Engineer: One tyrosine in a loop of our target, a bacterial tRNA (guanosine(18)-2'-O)-methyltransferase, touches three residues of the starting nanobody.

Target: MQQWEKLLNEKKLSIEEQQRLWDFLSHYITPRRKTLFQEKIAHRTYHITVVVEDIYQERNASAVVRSAECFGVQSVHIIENHNEYKIAKGIAKGADKWVDLHIYDQKEQNNTEVCLQSLKAQGYRLVATTPHQDDCYIHELDLRYPTAFIMGGEKDGLTPTAMEMADAYVKIPIYGFTESFNLSVATAIILYESTRRLHQSDIKWQLSEELRLRKLIEWTLKSVSDANKLLARFFEEQASNAN

Starting nanobody: EVQLQASGGGLVQAGGSLRLSCAASGRIDSDFAVAWFRQAPGKEREFVTAIYRFGDYTSYTDSVKGRFTISRDNAKNTVYLEMNSLKPEDTAVYYCATRDPNEPGNYREADALQYWGQGTQVTVSS

Structure prediction before any mutation:
């Protein structure tokens, strides 16, 4: 986690303070970049998120992050119970610039349980994606509430922990002899169909004003060369101007 | 808009029991999530327990595990907090709170909760 990121989390800025910070930071990016950020933030959502359990190949994990970013799914959760592969660290080097990448890789805990308990505490419905359960098709899934799709690893599928904690099960219709899609393809199909349905609905999937400001601030800090110094300067100037 | 009403507080001797209620009204689903927070004099609000949507998932702060039980009656849109083996350290104003169910947010963090009930005083004498 970057130093500026820790500081932002500790400060717990009000909406007004975030607006002032965004106004300050926007002077350090081009007007074109600022316009692009404002355009893209309008399509971001936390209403859908994706969890990937125990990926064996960095390429599949990177494709999941890219698909989430392309569809405006703002957060991605990577569970790594087998630290010998270290795939989650490779992903963090480049794929996470525009999305919230959460990595669960501690050796002395059930990372699946920790991740899924956290998502439940945030109000997510946990939906396991599996071609072997007849719960419902992705196009029929109830999306009224925040939904976290749990995608299984390439080799072993979903763990018993993930299956037990799931609130529902969803599948993609398959009409061929092949009984499953590649993980990254299945994820793209799930995210495409779910976001398509959200965009056509009256569900409030867009970010609140406060979340928009927070992401705009974060995207800008990721885009400048001296983010830690700029943030520190802002807080020094705010303290001097506190009137 | 969601309205919450916490009730059931009172004075009780250490080792005693109380049952708090959080009744919800307004634009709320029958399986709504609720968090309980408490605030002792001179302290910040602290998380006590929550019951979440979908199934009977619950969480508790360590100091109340095994003594407090949270439950939900969806037919009455009411959440209950059964408090047993009460200690003087449990003395506080207890609040129930929730957030818009269509937006994710951490029910364990007071800043993430949008709708707050009026508090109910719990006093545990030694």
């Amino acid at each position: 986690m970057q130093q500026w990121e820790k500081l932002l989390n500790e400060k717990k800025l009000s909406i007004e303070e975030q607006q002032r910070l965004w106004d300050f930071l926007s002077h350090y990016i081009t007007p074109r970049r600022k316009t692009l950020f404002q355009e893209k933030i309008a399509h971001r959502t936390y209403h859908i998120t994706v969890v990937v359990e125990d990926i064996y190949q960095e390429r599949n994990a990177s494709a999941v992050v890219r698909s989430a970013e392309c569809f405006g799914v703002q957060s991605v959760h990577i569970i790594e119970n087998h630290n010998e592969y270290k795939i989650a660290k490779g992903i963090a080097k480049g794929a996470d610039k525009w999305v919230d990448l959460h990595i669960y890789d501690q050796k002395e805990q059930n990372n699946t349980e920790v991740c899924l308990q956290s998502l439940k505490a945030q109000g997510y419905r946990l939906v396991a994606t599996t071609p072997h359960q007849d719960d419902c098709y992705i196009h029929e899934l109830d999306l009224r509430y925040p939904t976290a799709f749990i995608m299984g690893g390439e080799k072993d599928g979903l763990t018993p922990t993930a299956m037990e904690m799931a609130d529902a099960y969803v599948k993609i219709p398959i009409y061929g002899f092949t009984e499953s899609f590649n993980l990254s393809v299945a994820t793209a199909i799930i995210l495409y169909e779910s976001t398509r349905r959200l965009h056509q609905s009256d569900i409030k999937w867009q970010l609140s004003e406060e979340l928009r400001l927070r992401k705009l601030i974060e995207w800008t800090l990721k885009s400048v060369s001296d983010a830690n110094k700029l943030l520190a300067r802002f807080f020094e100037e705010q303290a001097s101007n506190a009137n | 808009e969601v309205q919450l009403q916490a009730s059931g507080g009172g004075l009780v001797q250490a080792g005693g029991s109380l049952r708090l209620s959080c009744a919800a009204s307004g634009r709320i689903d029958s399986d709504f999530a609720v968090a309980w927070f408490r605030q002792a004099p001179g302290k910040e609000r602290e998380f006590v327990t929550a019951i979440y949507r979908f199934g009977d998932y619950t969480s508790y702060t360590d100091s109340v595990k095994g003594r407090f039980t949270i439950s939900r009656d969806n037919a009455k849109n009411t959440v209950y907090l059964e408090m047993n083996s009460l200690k003087p350290e449990d003395t506080a104003v207890y609040y129930c709170a929730t957030r818009d169910p269509n937006e994710p947010g951490n029910y364990r963090e007071a800043d993430a909760l949008q709708y707050w009930g009026q508090g109910t005083q719990v006093t545990v004498s030694s």

Analyst: That is the target's Tyr145, which hydrogen-bonds to the binder's Asp29. Numbering is sequential, with no antibody scheme. All structures and binding effects here are model predictions, not laboratory measurements. Each mutant is compared with the parent sequence, the best design so far.

Engineer: The binder's CDR2 Tyr52 rests against the target's helical Lys120 and Ala121. What is the net effect of p.Tyr52Val?

Analyst: A large predicted loss in binding. No reliable pose emerges; valine is probably too short to cover that helix.

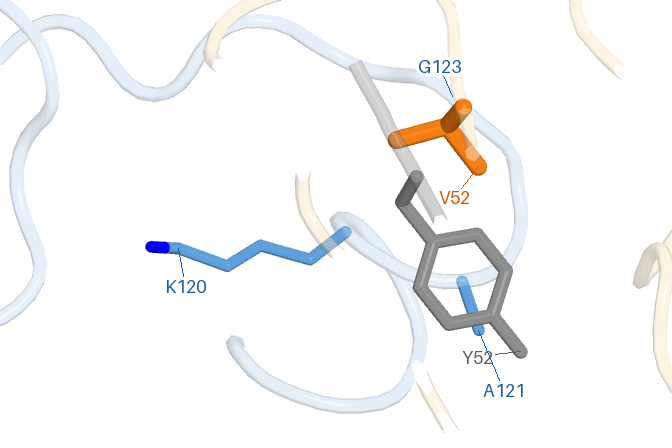
The p.Tyr52Val edit near target Lys120 and Ala121, with the old side chain gray, the new orange and target residues blue. Only one of the repeated predictions is pictured each time, with dashes for its possible hydrogen bonds; only those that persist from model to model count as bonds in the text.

Engineer: In CDR3, Gly105 and Tyr107 form backbone-to-backbone hydrogen bonds with target Gln122 and Ala121, respectively. Does p.Gly105Ala with p.Tyr107Phe weaken binding?

Analyst: Yes, it is predicted to be weaker, and the pose is uncertain. An added methyl or lost hydroxyl might disturb the loop; this mutant cannot separate them.

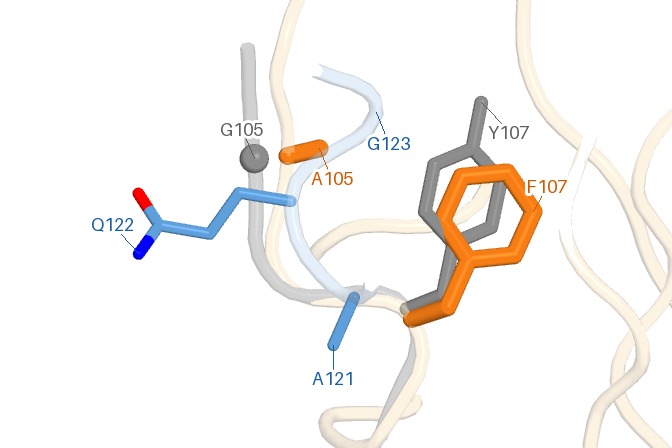
Edits p.Gly105Ala and p.Tyr107Phe near target Ala121 and Gln122.

Engineer: CDR2's Phe54 lies against target Tyr124, Arg125, Tyr145 and Asp167. Is p.Phe54Tyr, together with p.Tyr52Phe beside the helix, stronger than the parent sequence?

Analyst: No, far weaker in the prediction, with no dependable pose. Both rings remain, so hydroxyl placement may matter at either position.

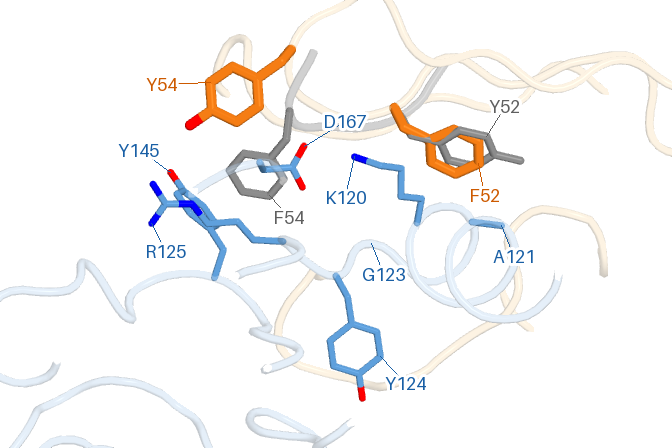
Edits p.Phe54Tyr and p.Tyr52Phe overlaid on the earlier pose, near target Lys120 and Tyr145.

Engineer: Back at Gly105, bonded to target Gln122, how would you sort p.Gly105Leu: stronger, weaker or unchanged?

Analyst: Much weaker, as modelled. The binder finds no clear placement. Glycine probably allows a close approach or backbone turn that side chains hinder.

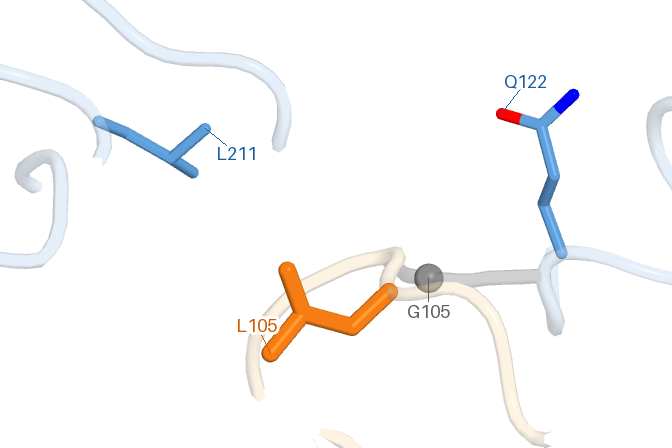
The p.Gly105Leu edit near target Gln122 and Leu211.

Engineer: CDR3's Pro104 nestles against target Tyr46, Tyr124 and Pro146. Briefly, how does p.Pro104Ala change binding?

Analyst: It sharply erodes predicted binding, leaving the pose unresolved. Alanine likely underfills this hydrophobic patch.

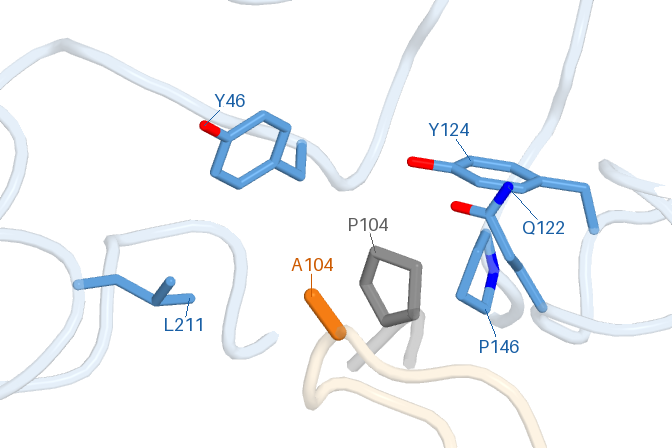
The p.Pro104Ala edit near target Tyr46, Tyr124 and Pro146.

Engineer: Tyr107 bonds to target Ala121 through its backbone. What is the net effect of p.Tyr107Ser?

Analyst: A large computed loss, without a trustworthy pose. Serine has the same backbone atoms, so the ring may help position them.

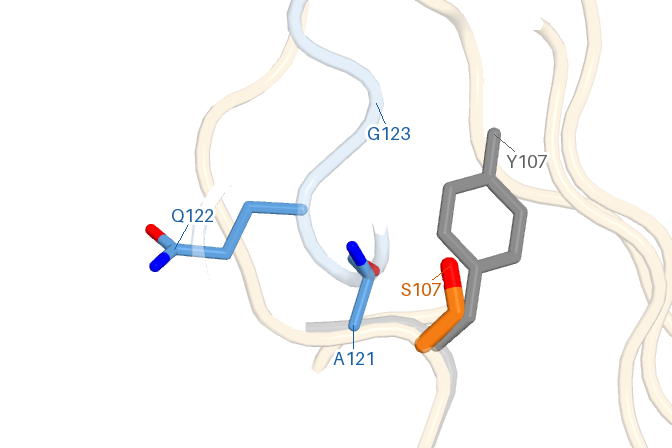
The p.Tyr107Ser edit overlaid on the earlier pose, near target Ala121 and Gln122.

Engineer: In CDR2, Arg53 leans on target Tyr145, and Tyr57 on target Lys120. Does p.Arg53Asp with p.Tyr57Phe make a weaker binder?

Analyst: Yes, far weaker by prediction, and no pose is convincing. Aspartate loses arginine's reach and positive charge, both suited to an aromatic neighbour, but the missing hydroxyl could also be responsible.

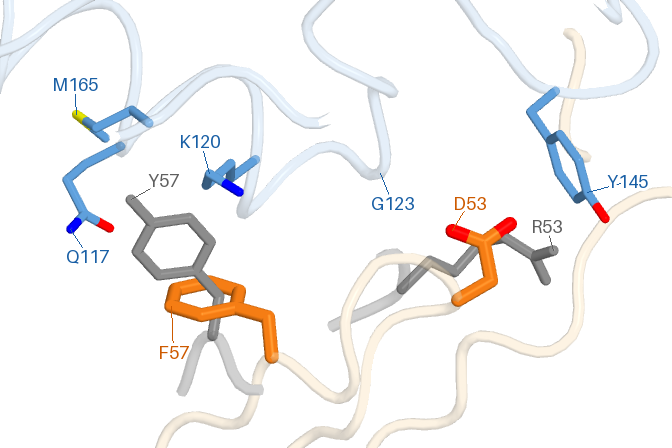
Edits p.Arg53Asp and p.Tyr57Phe near target Tyr145 and Lys120.

Engineer: CDR3's Asn102 only grazes target His47, Arg144, Tyr145, Pro146 and Lys204. Is p.Asn102Pro stronger than the parent sequence?

Analyst: No, it is expected to be much weaker. The pose is unsettled; a second proline straight after the binder's Pro101 may distort the loop.

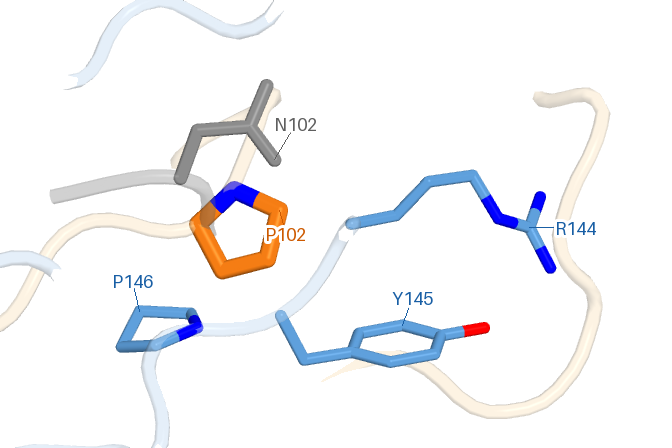
The p.Asn102Pro edit near target Arg144, Tyr145 and Pro146.

Engineer: CDR3's Arg99 has no consistent target contact, while Pro104 occupies the hydrophobic patch. Where does p.Arg99Leu with p.Pro104Val fall: stronger, weaker or unchanged?

Analyst: Stronger, as predicted, so this becomes the parent sequence. Val104 keeps target Tyr46, Tyr124 and Pro146 as partners, and Leu99 makes no lasting contact. Branched valine may fill the patch better, or leucine may support the loop; neither edit can be credited alone.

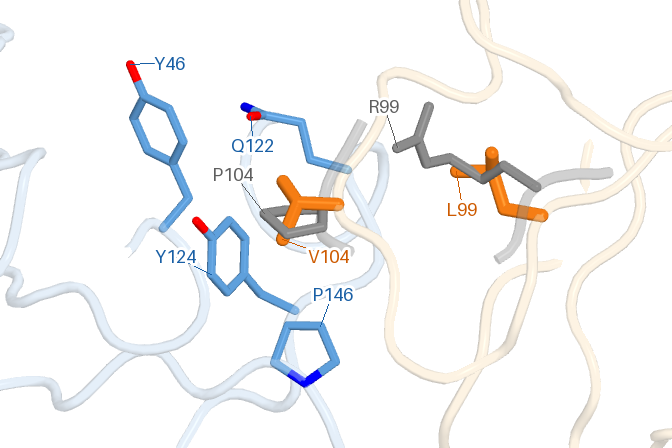
Edits p.Pro104Val and p.Arg99Leu, with target Tyr46, Tyr124 and Pro146.

Engineer: Arg53 lies against target Tyr145. What does p.Arg53Phe do to binding?

Analyst: It severely erodes modelled binding, and no firm pose appears. A rigid ring apparently cannot replace the flexible, positively charged side chain.

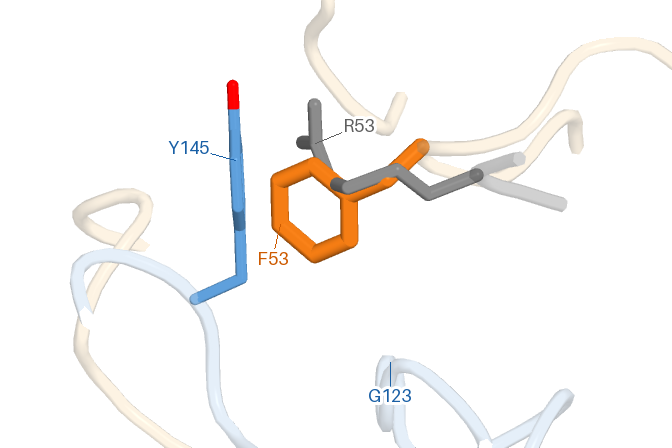
The p.Arg53Phe edit near target Gly123 and Tyr145.

Engineer: CDR3's Asn106 just brushes target Ala121 and Gln122. What is the net effect of p.Asn106Thr?

Analyst: A large predicted loss, with the placement in doubt. Such light contacts explain little, but threonine's branching may strain the backbone between the two hydrogen-bonding residues.

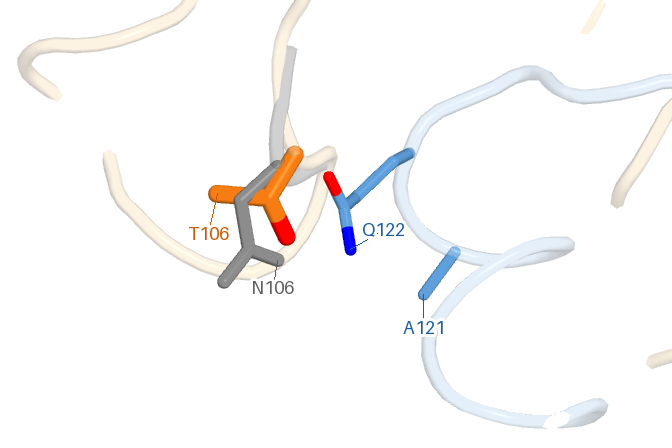
The p.Asn106Thr edit overlaid on the earlier pose, near target Ala121 and Gln122.

Engineer: In this parent sequence, Tyr107 bonds to target Ala121 and also presses against Gln122. Does p.Tyr107Gln weaken binding?

Analyst: Yes, greatly, in the model. The binder sits differently, the hydrogen bond is gone, and Gln107 only skims target Gln122. As with serine, losing the ring probably unseats this segment.

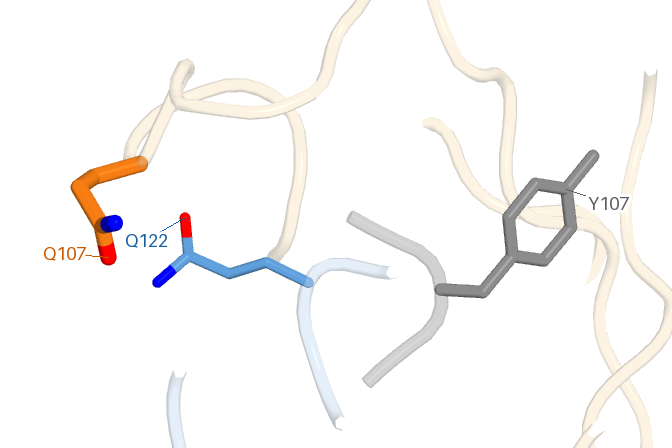
The p.Tyr107Gln edit near target Gln122, with the old binder overlaid on the new pose.

Engineer: CDR3's Glu103 forms a salt bridge with target Lys204. Is p.Glu103Val stronger than the parent sequence?

Analyst: Yes, predicted to be stronger, and it is carried forward. The bridge disappears, and Val103 only lightly meets target Gln122 and Pro146. Those contacts hardly explain the gain; perhaps the bridge was worth little and valine favors the bound loop shape.

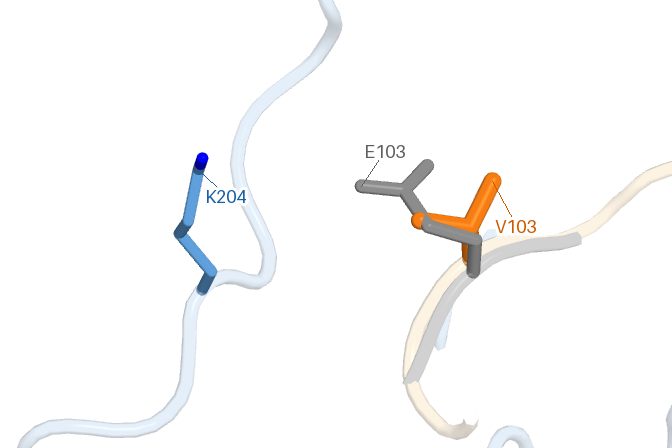
The p.Glu103Val edit near target Lys204.

Engineer: Phe54 now contacts target Arg125, Tyr145 and Asp167. Is p.Phe54Asp stronger, weaker or unchanged?

Analyst: Far weaker, as computed, with no credible pose. Aspartate gives up the ring's packing and may be repelled by target Asp167, despite Arg125 nearby.

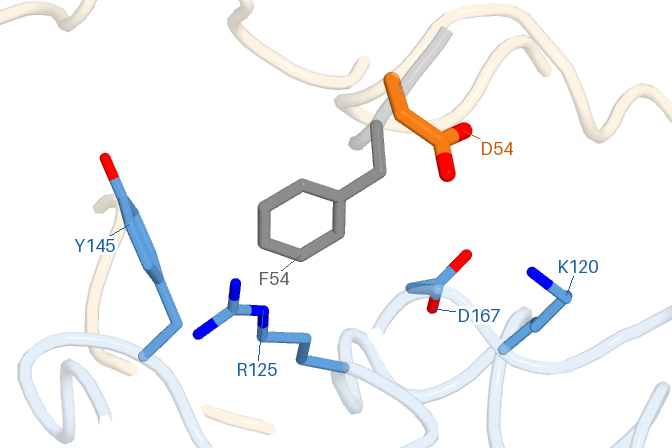
The p.Phe54Asp edit overlaid on the earlier pose, near target Arg125, Tyr145 and Asp167.

Engineer: With Phe54 against those same residues, how does p.Phe54Leu change binding?

Analyst: It heavily erodes predicted binding, and the pose is again unclear. Hydrophobicity alone seems insufficient; the site probably needs a flat ring.

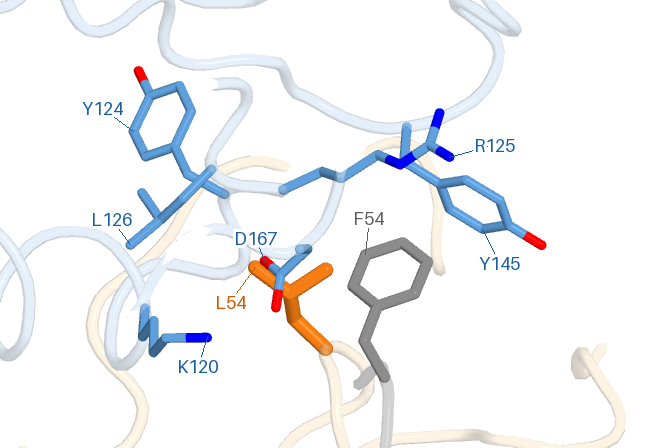
The p.Phe54Leu edit overlaid on the earlier pose, near target Arg125, Tyr145 and Asp167.

Engineer: Val104 sits against target Tyr46, Tyr124 and Pro146. What is the net effect of p.Val104Met?

Analyst: A large modelled loss. Met104 retains both tyrosines but trades target Pro146 for Gln122. Taken with alanine, this suggests the patch suits a compact, medium-sized side chain.

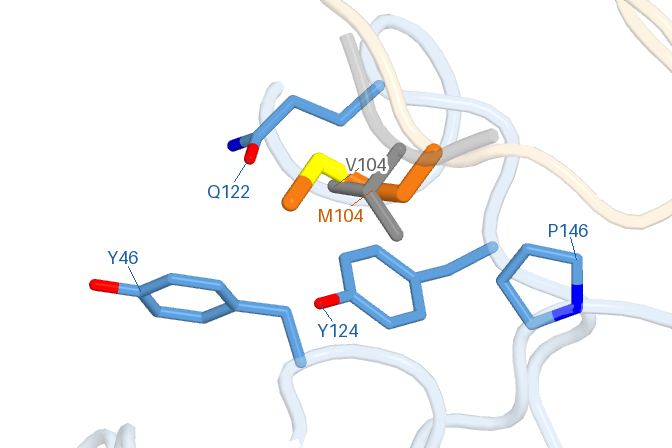
The p.Val104Met edit near target Tyr46, Gln122, Tyr124 and Pro146.

Engineer: CDR3's Ala112 makes no persistent contact with the target. Does p.Ala112Gly weaken binding?

Analyst: No, it is predicted to strengthen it, and the edit is kept. Gly112 has no persistent contact either, so contacts offer no explanation; extra backbone freedom might help CDR3 settle.

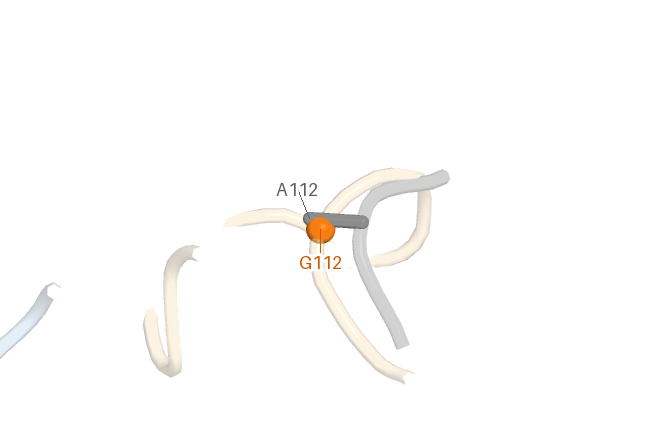
The p.Ala112Gly edit, with no target residue close enough to draw.

Engineer: Which design is best overall?

Analyst: The one combining p.Arg99Leu, p.Glu103Val, p.Pro104Val and p.Ala112Gly. It is predicted to bind far better than the start, with a confidently modelled interface.

Best design: EVQLQASGGGLVQAGGSLRLSCAASGRIDSDFAVAWFRQAPGKEREFVTAIYRFGDYTSYTDSVKGRFTISRDNAKNTVYLEMNSLKPEDTAVYYCATLDPNVVGNYREADGLQYWGQGTQVTVSS

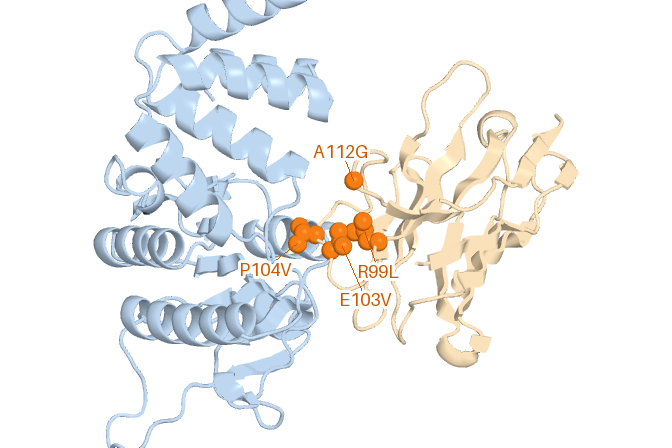
The whole final complex, with the target pale blue, the binder pale orange and side chains that differ from the start as orange spheres.

Engineer: So what does this target want from a binder?

Analyst: Around target Tyr145, the predictions favor the binder's flat Phe54 and long, positive Arg53, with Asp29 and Pro101 also in contact. Against the helix carrying target Lys120, they favor Tyr52 and retain Tyr57, whose individual importance is untested. The patch of target Tyr46, Tyr124 and Pro146 suits a compact hydrophobic residue such as Val104. Gly105 and an aromatic residue at 107 appear to preserve the backbone bonds to target Gln122 and Ala121.

The predictions argue against removing the rings at binder positions 52, 54 or 107, underfilling or overfilling 104, adding bulk at 105, or placing proline at 102 or threonine at 106. They favor valine over the salt-bridging glutamate at 103, and glycine at 112, away from the interface.